# An antibody Fv against the FZ domain of Frizzled-6

The target is the FZ domain of mouse Frizzled-6: HSLFTCEPITVPRCMKMTYNMTFFPNLMGHYDQGIAAVEMGHFLHLANLECSPNIEMFLCQAFIPTCTEQIHVVLPCRKLCEKIVSDCKKLMDTFGIRWPEELECNRLPHCDDT

The starting Fv is: VH: QVQLQESGPGLVKPSETLSLTCTVSGFSVDSTFWHWVRQAPGKGLEWLGVIYTDGDTQYNTPFTSRLTISVDTSKNQFSLKLSSVTAADTAVYYCARLHLGQDQHWGQGTLVTVSS VL: EIVLTQSPDFQSVTPKEKVTITCRASQSEPRVFHWYQQKPDQSPKLLIKHEDELQSGIPSRFSGSGSGTDFTLTINSLEAEDAATYYCQQINVLTRTFGQGTKLEIK

Structure prediction before any mutation:
Amino acid sequence: HSLFTCEPITVPRCMKMTYNMTFFPNLMGHYDQGIAAVEMGHFLHLANLECSPNIEMFLCQAFIPTCTEQIHVVLPCRKLCEKIVSDCKKLMDTFGIRWPEELECNRLPHCDDT
Amino acid sequence: QVQLQESGPGLVKPSETLSLTCTVSGFSVDSTFWHWVRQAPGKGLEWLGVIYTDGDTQYNTPFTSRLTISVDTSKNQFSLKLSSVTAADTAVYYCARLHLGQDQHWGQGTLVTVSS
Amino acid sequence: EIVLTQSPDFQSVTPKEKVTITCRASQSEPRVFHWYQQKPDQSPKLLIKHEDELQSGIPSRFSGSGSGTDFTLTINSLEAEDAATYYCQQINVLTRTFGQGTKLEIK
């Protein structure tokens, strides 16, 4: 059983990213795109309400992470996370949406590390 | 830098299909969400619907059976089709990017008159 | 179906005075509210999002407030350029709805 390999993105909301290959498991420990898409779906209300400009990109990078031939995972960065949480806080409070513990912004790399 | 321009016939006969196209410049049409909003002469604004980046749509309730919004990535355009029109559909139609985390962009609007 | 009722429908106002426009929602379900300005023959412009967040480039004389079903747009010290029609808008996960509009004119 191979440890992991890059595979084409099949989640429709993430097919327009600047990358076209992904690999699993992701930061949340999901084993495939099907599971990740279902779990990401819980947060698509924030994207659909358009509270922050980069939220769809962030969710795709977290749930459907980019894969390179050198198997380096590029995670979304901390300042992006902080902006999204700040921009969408009123919507999250209003609609009762909780930000996932796995994506707490202090667990993400600094944007300058990319 | 982002610009939106509506185009299409200004006159449509009752019971036919109103069809409009929005040409997008300065932005890739498949990278964000696009809205249609209309305004009957002398009246207020009415939201019609949105198309998401994956092609899924959400329409305002009165229009769910008559409205189709679609994207053409090869032309960098998105479009509106409203079937079975009546005089009540006479309005200025706007295409728009209504994202709240950035500046909004609206087309200039185009008047469509439904008349025999 | 939610209805947003604005008050007043029309107001003629002396420059430098304070103007208050209200918006009342017919339902108390969770939603967020915005305010738009529309000048004649122009597209609408977002002034305030999420009840009270003033947009970049909008003069500080504009402010928003409210919660639940009652929301207010305030213009402190009205300027001639503020003559326009103002719309409140609600957004929920399914739909967006505008109020009927409030037209302001300068005396």

Numbering is sequential along each chain and follows no antibody scheme. Binder residues carry the prefix VH or VL, and unprefixed residues belong to the target.

The site centers on the stretch from A47 to P53, where the acidic loop residue E50 meets VH F33, VH H35, CDR-H3 and VL R96. On one flank, CDR-H2 reaches P12, R13 and E56. On the other, VL covers a helical surface formed by K90, L91, T94 and F95.

All structures and binding effects here come from computation, not measurement. Each step modifies the reference, the best design so far, and is compared with it. Substitutions are carried forward only where stated.

## The VH loops around E50

Step 1, VH F33K, scores far below the starting design. The phenyl ring lies against A47, N48 and E50, whereas the lysine variant cannot be placed reliably on the target. A flexible, charged chain is probably a poor replacement for a flat ring here, even with an acid nearby.

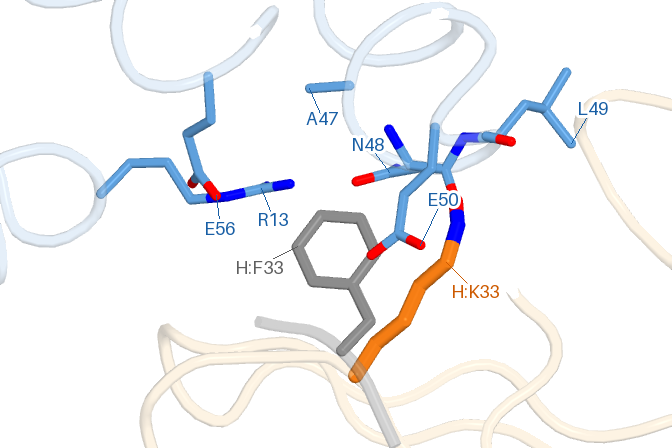
VH F33K beside A47, N48 and E50, with the old side chain gray, the new one orange and target residues blue. Here and below, any dashes link polar atoms that lie close in one sampled model; the discussion ignores those that don't recur across predictions.

Step 2, VH H35R/L100Y, is computed to be unfavorable. The arginine turns a hydrogen bond to E50 into a salt bridge, and the tyrosine gives up a backbone bond with E50 while reaching C51, P53 and D87. VH H99 loses its hold on E50 and S52, suggesting that the larger side chains disturb their neighbor.

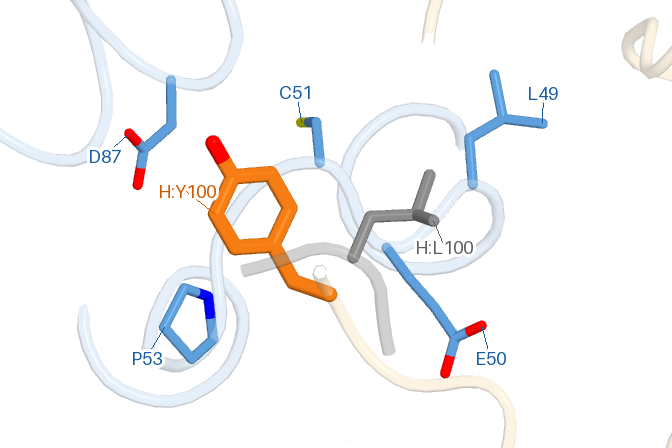
VH L100Y with E50, C51, P53 and D87.

In step 3, VH D30I/H99K is inferior by the score. VH position 30, in CDR-H1, only grazes K16 with either residue. The histidine's contacts with E50 and S52 disappear, and the lysine rests on P53 and bonds to its backbone. That shift may matter, but neither substitution is tested alone.

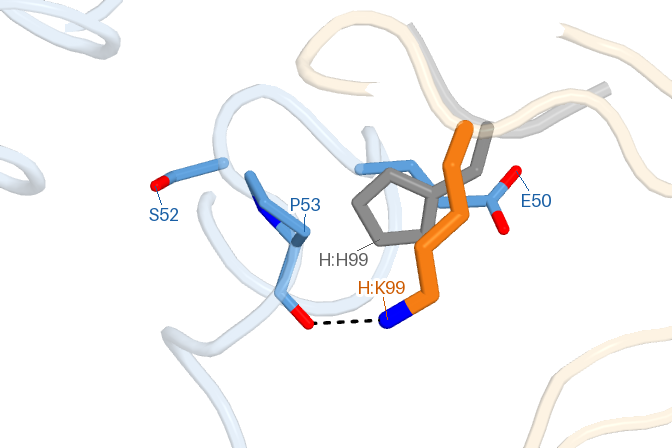
VH H99K beside E50, S52 and P53.

Step 4 combines VH H99I with VL H50W and scores about level with the reference. The isoleucine keeps only the contact with E50, and the tryptophan still lies against K90 and L91, without the hydrogen bond to K90. Neither histidine appears indispensable.

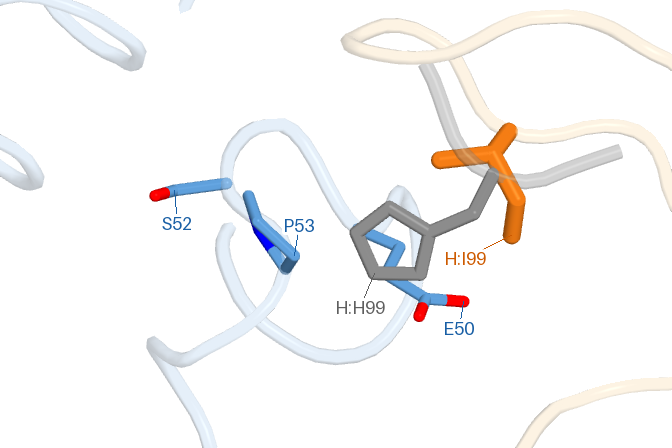
VH H99I with E50, S52 and P53.

## VL and the surface from K90 to F95

Step 5, VL H50K, is predicted to be very harmful. This CDR-L2 histidine touches K90 and L91 and bonds to K90 through its backbone, but the variant yields no dependable model of the complex. Since tryptophan is tolerated, repulsion from K90 is a likelier cause than loss of the histidine itself.

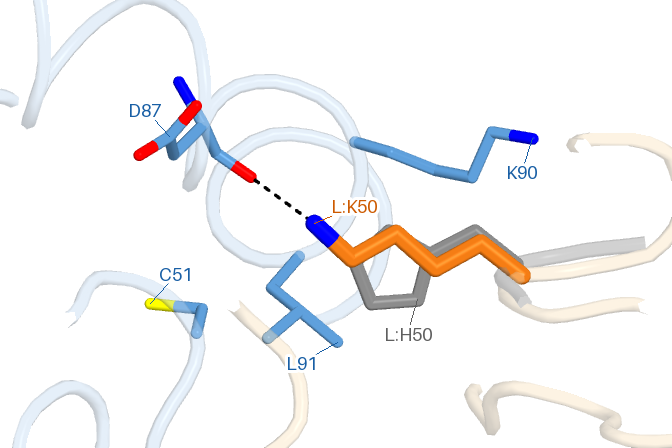
VL H50K near D87, K90 and L91.

VL P30Y, in step 6, also scores far below the reference. The CDR-L1 proline rests on T94 and F95, and with tyrosine the binding geometry becomes uncertain. Proline may shape the loop, or the larger ring may simply lack room.

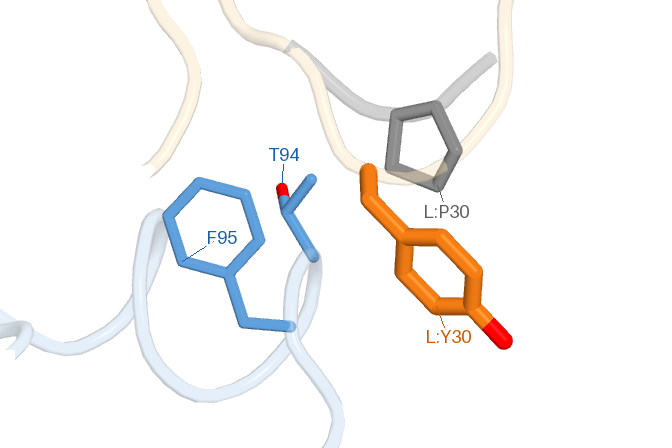
VL P30Y beside T94 and F95.

Step 7, VL R31M, is superior by the score and becomes the reference. Both side chains merely brush T94 and F95, so direct contacts do not explain the gain, although removing positive charge near the K90 surface may help. Elsewhere, VH T32 replaces VH H35 as a hydrogen-bond partner of E50, and VH L100 gains packing and a backbone bond with L49.

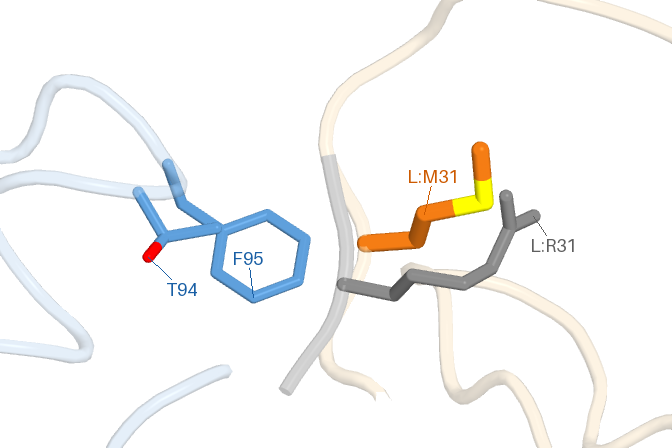
VL R31M beside T94 and F95.

## CDR-H3 and the stretch from L49 to P53

Step 8, VH F33N/L100R, scores below the new reference. The asparagine hydrogen-bonds to N48 and E50 but lacks the ring's packing on A47 and N48. The arginine keeps the leucine's contacts with L49 and L91 but loses C51, while VL H50 and VL D52 lose their bonds to K90. The added polar contacts apparently fail to compensate.

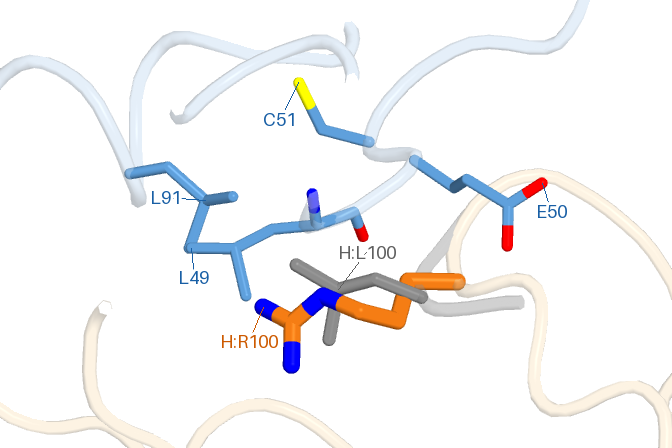
VH L100R among L49, E50, C51 and L91.

In step 9, VH L100F with VL V93N is predicted to be harmless, though no improvement. The phenylalanine lies on L49 and E50, leaving C51 and L91. In CDR-L3, the asparagine exchanges contact with F95 for a hydrogen bond to H45. The gains and losses may cancel.

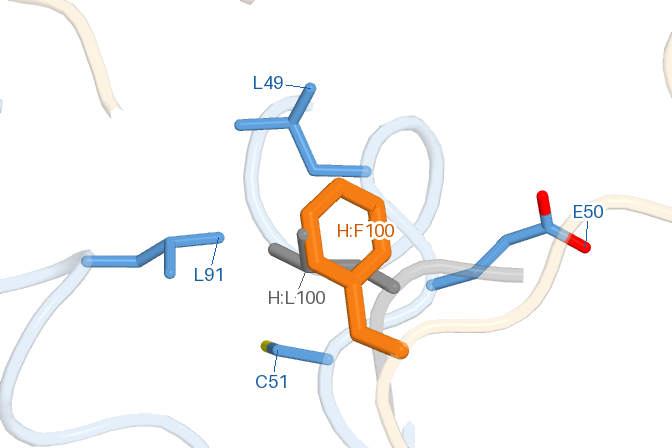
VH L100F among L49, E50, C51 and L91.

VH H99Y with VL H50E, step 10, is computed to be neutral. The tyrosine extends contact from E50 to S52 and P53, and bonds to the backbone of S52 instead of E50. The VL glutamate preserves the packing on K90 and L91 and the bond to K90, which uses the binder's backbone and so needs no particular side chain.

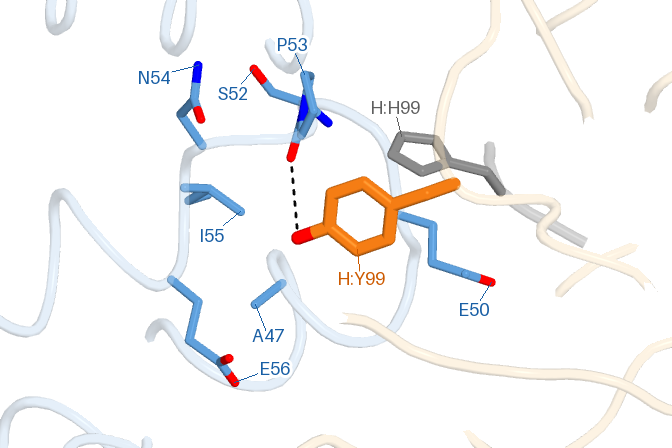
VH H99Y with E50, S52, P53 and their neighbors.

## The charged rim at R13, K16 and K90

Step 11, VH D30S, scores about the same as the reference. The aspartate here forms a salt bridge with K16, which serine replaces with packing and a hydrogen bond from its backbone. This ion pair seems to offer little advantage, as is common at the edge of an interface.

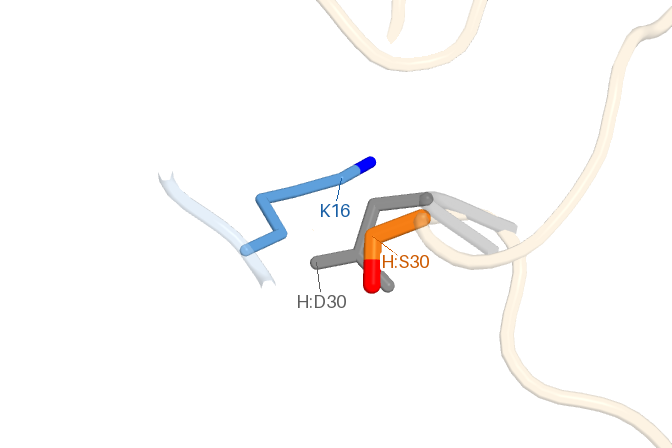
VH D30S beside K16.

Step 12 pairs VH D54Q with VL E51D and is predicted to make little difference. The glutamine stays against P12 and R13, trading a salt bridge with R13 for hydrogen bonds to R13 and E56. The shorter VL aspartate loses the salt bridge to K90, but VL E53 comes into contact with that lysine, perhaps compensating.

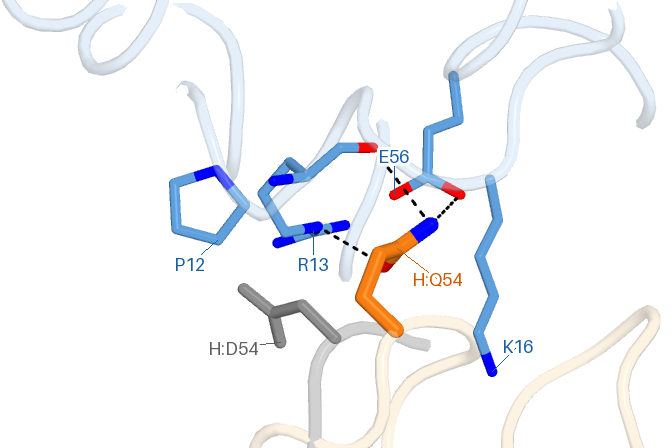
VH D54Q with P12, R13, K16 and E56.

## Where CDR-H3 and CDR-L3 meet the target

In step 13, VH G101S with VL V93L is computed to be favorable, and both substitutions enter the reference. The serine retains glycine's backbone bond with E50 and adds a side-chain hydrogen bond to the backbone of C51. The leucine touches H45 and F95, as valine does, perhaps filling the space better. Either could account for the gain.

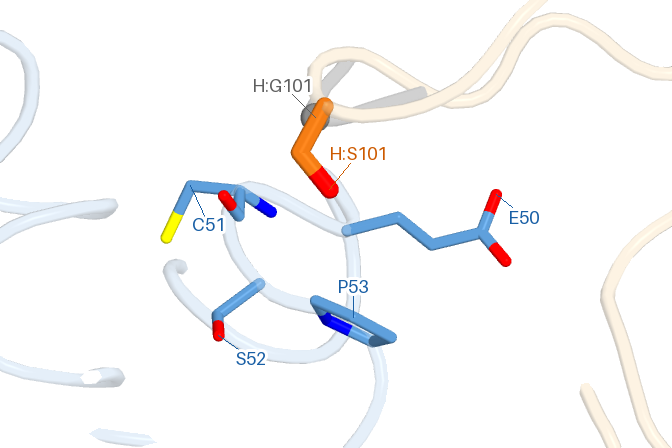
VH G101S beside E50, C51, S52 and P53.

Step 14, VL R96M, is predicted to be harmful. Although it pairs with E50 in the starting design, the arginine only skims L49 in this reference, and methionine makes no lasting contact. VH Q102 also parts from P53. These small changes do not readily explain the result, so the arginine may act through its charge or by supporting nearby loops.

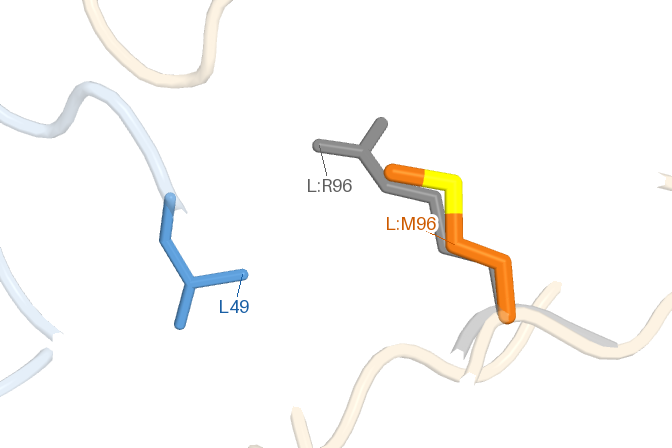
VL R96M near L49.

## CDR-H2 and E56

VH T53Q/H99F, step 15, is inferior by the score. The threonine hydrogen-bonds to E56 and, through its backbone, to K16, while the longer glutamine hardly engages either. The phenylalanine adds contact with P53 but cannot make histidine's bond to the E50 backbone. VH Y52 and VH D54 also lose interactions with R13, suggesting that CDR-H2 sits less well.

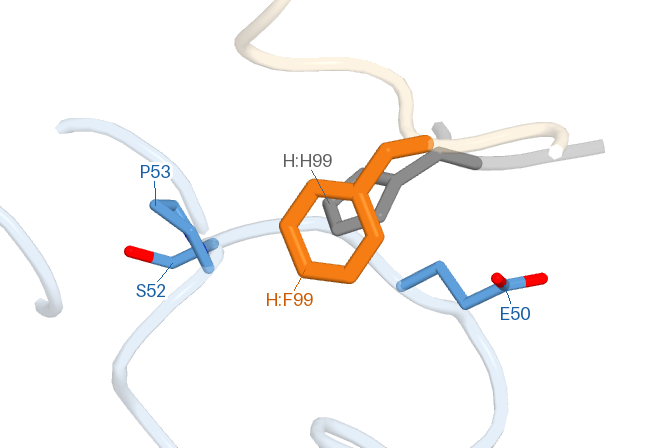
VH H99F with E50, S52 and P53.

Step 16, VH T53E/S101V, is computed to be strongly unfavorable. The glutamate puts a negative charge beside E56, where threonine offers a hydrogen bond. The valine touches C51 and D87 but loses serine's bonds to the backbone of E50 and C51. Repulsion and lost hydrogen bonding may both contribute.

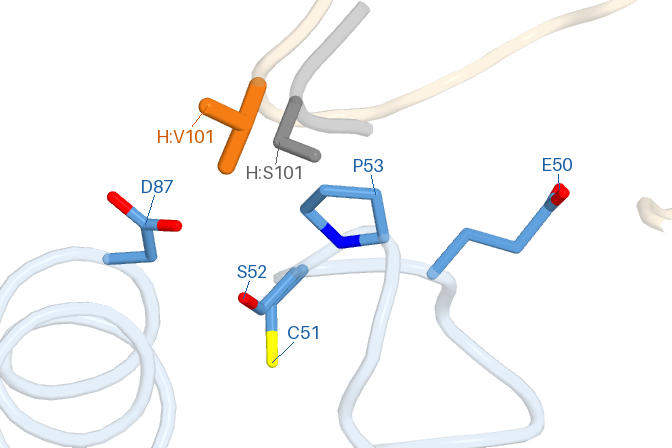
VH S101V near E50, C51 and D87.

## Around N48 and L49

Step 17, VL H50E/I91F, scores on a par with the reference. The glutamate again preserves the contacts with K90. The phenylalanine settles against L49, which isoleucine scarcely reaches, but VH L100 loses its contact there. One nonpolar group may just be replacing another.

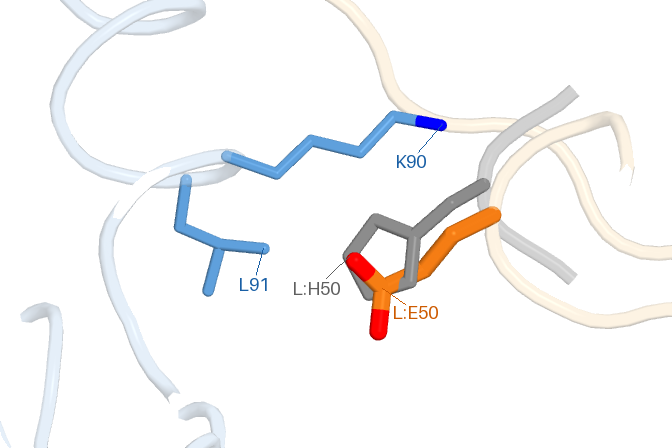
VL H50E beside K90 and L91.

In step 18, VH Y52W/H99R is computed to be neutral. The tryptophan keeps tyrosine's contact with N48 but not R13. The arginine forms a salt bridge with E50 in place of histidine's bond to its backbone, and leaves S52. Meanwhile VH D54 loses its salt bridge with R13, which may offset the new one.

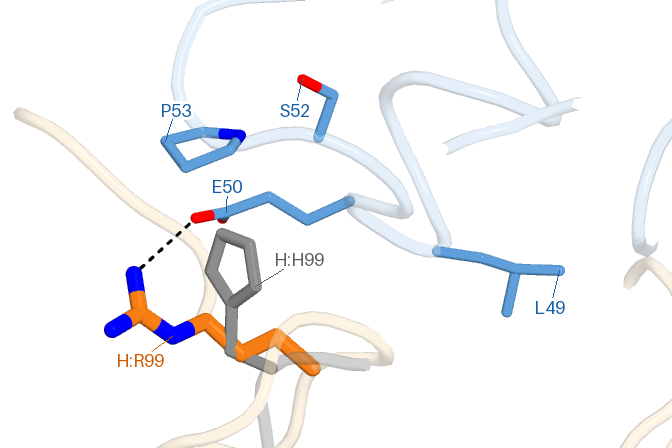
VH H99R with L49, E50, S52 and P53.

Step 19, VH F33H/H99I, scores above the reference and is kept. The new histidine holds a ring against N48 and bonds to the backbone of A47, giving up phenylalanine's packing on A47 and E50. The isoleucine retains only packing on E50. Nearby, VH L100 regains its backbone bond with L49, and the side-chain bond of VH S101 moves from C51 to E50. The neutral result of step 4 hints that VH F33H matters more, but that step has a different background and partner substitution, so the credit stays with the pair.

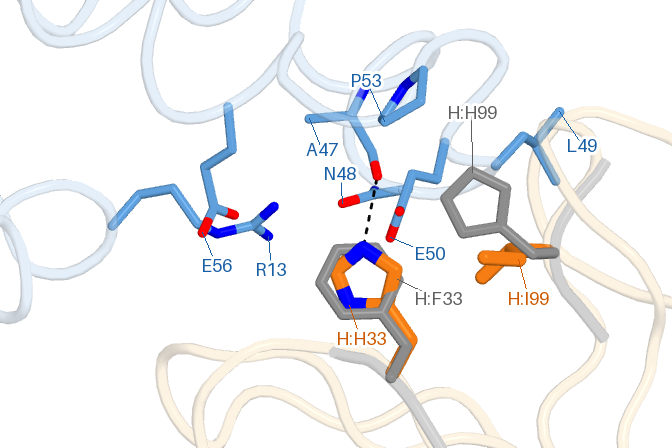
VH F33H/H99I with A47, N48, L49 and E50.

## What the site asks of a binder

The best design carries VH F33H/H99I/G101S and VL R31M/V93L. It scores far above the start, and its interface is predicted with confidence.

Its sequence is: VH: QVQLQESGPGLVKPSETLSLTCTVSGFSVDSTHWHWVRQAPGKGLEWLGVIYTDGDTQYNTPFTSRLTISVDTSKNQFSLKLSSVTAADTAVYYCARLILSQDQHWGQGTLVTVSS VL: EIVLTQSPDFQSVTPKEKVTITCRASQSEPMVFHWYQQKPDQSPKLLIKHEDELQSGIPSRFSGSGSGTDFTLTINSLEAEDAATYYCQQINLLTRTFGQGTKLEIK

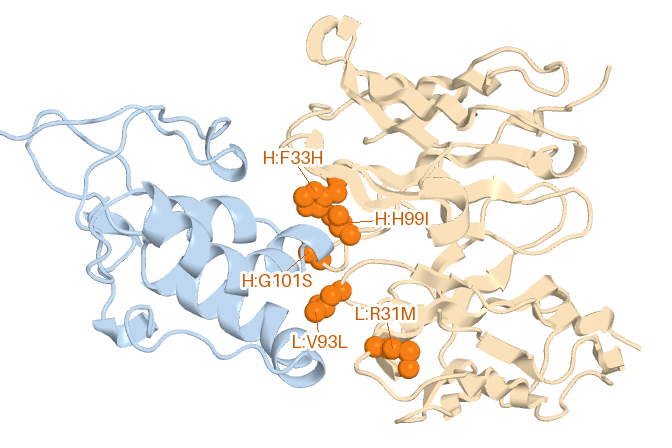
The whole final complex, with the target pale blue, the binder pale orange and side chains that differ from the start as orange spheres.

At the center, the predictions favor a flat ring at VH position 33 against N48, and a CDR-H3 that pairs with the backbone of L49 and E50. Nonpolar leucine or phenylalanine suits VH position 100, and a small hydrogen-bonding serine suits VH position 101. VH position 99 is more permissive, and new salt bridges to E50 bring no evident reward. Most of these preferences rest on paired substitutions.

On the flanks, the predictions favor a short, neutral hydrogen-bond donor at VH position 53 facing E56, proline at VL position 30 and leucine at VL position 93 against F95, methionine over arginine at VL position 31, and retention of VL R96. The salt bridges to R13 and K16 appear replaceable by hydrogen bonds.

They disfavor lysine at VH position 33, tyrosine at VL position 30, and like charges facing each other: lysine at VL position 50 beside K90 and, probably, glutamate at VH position 53 beside E56.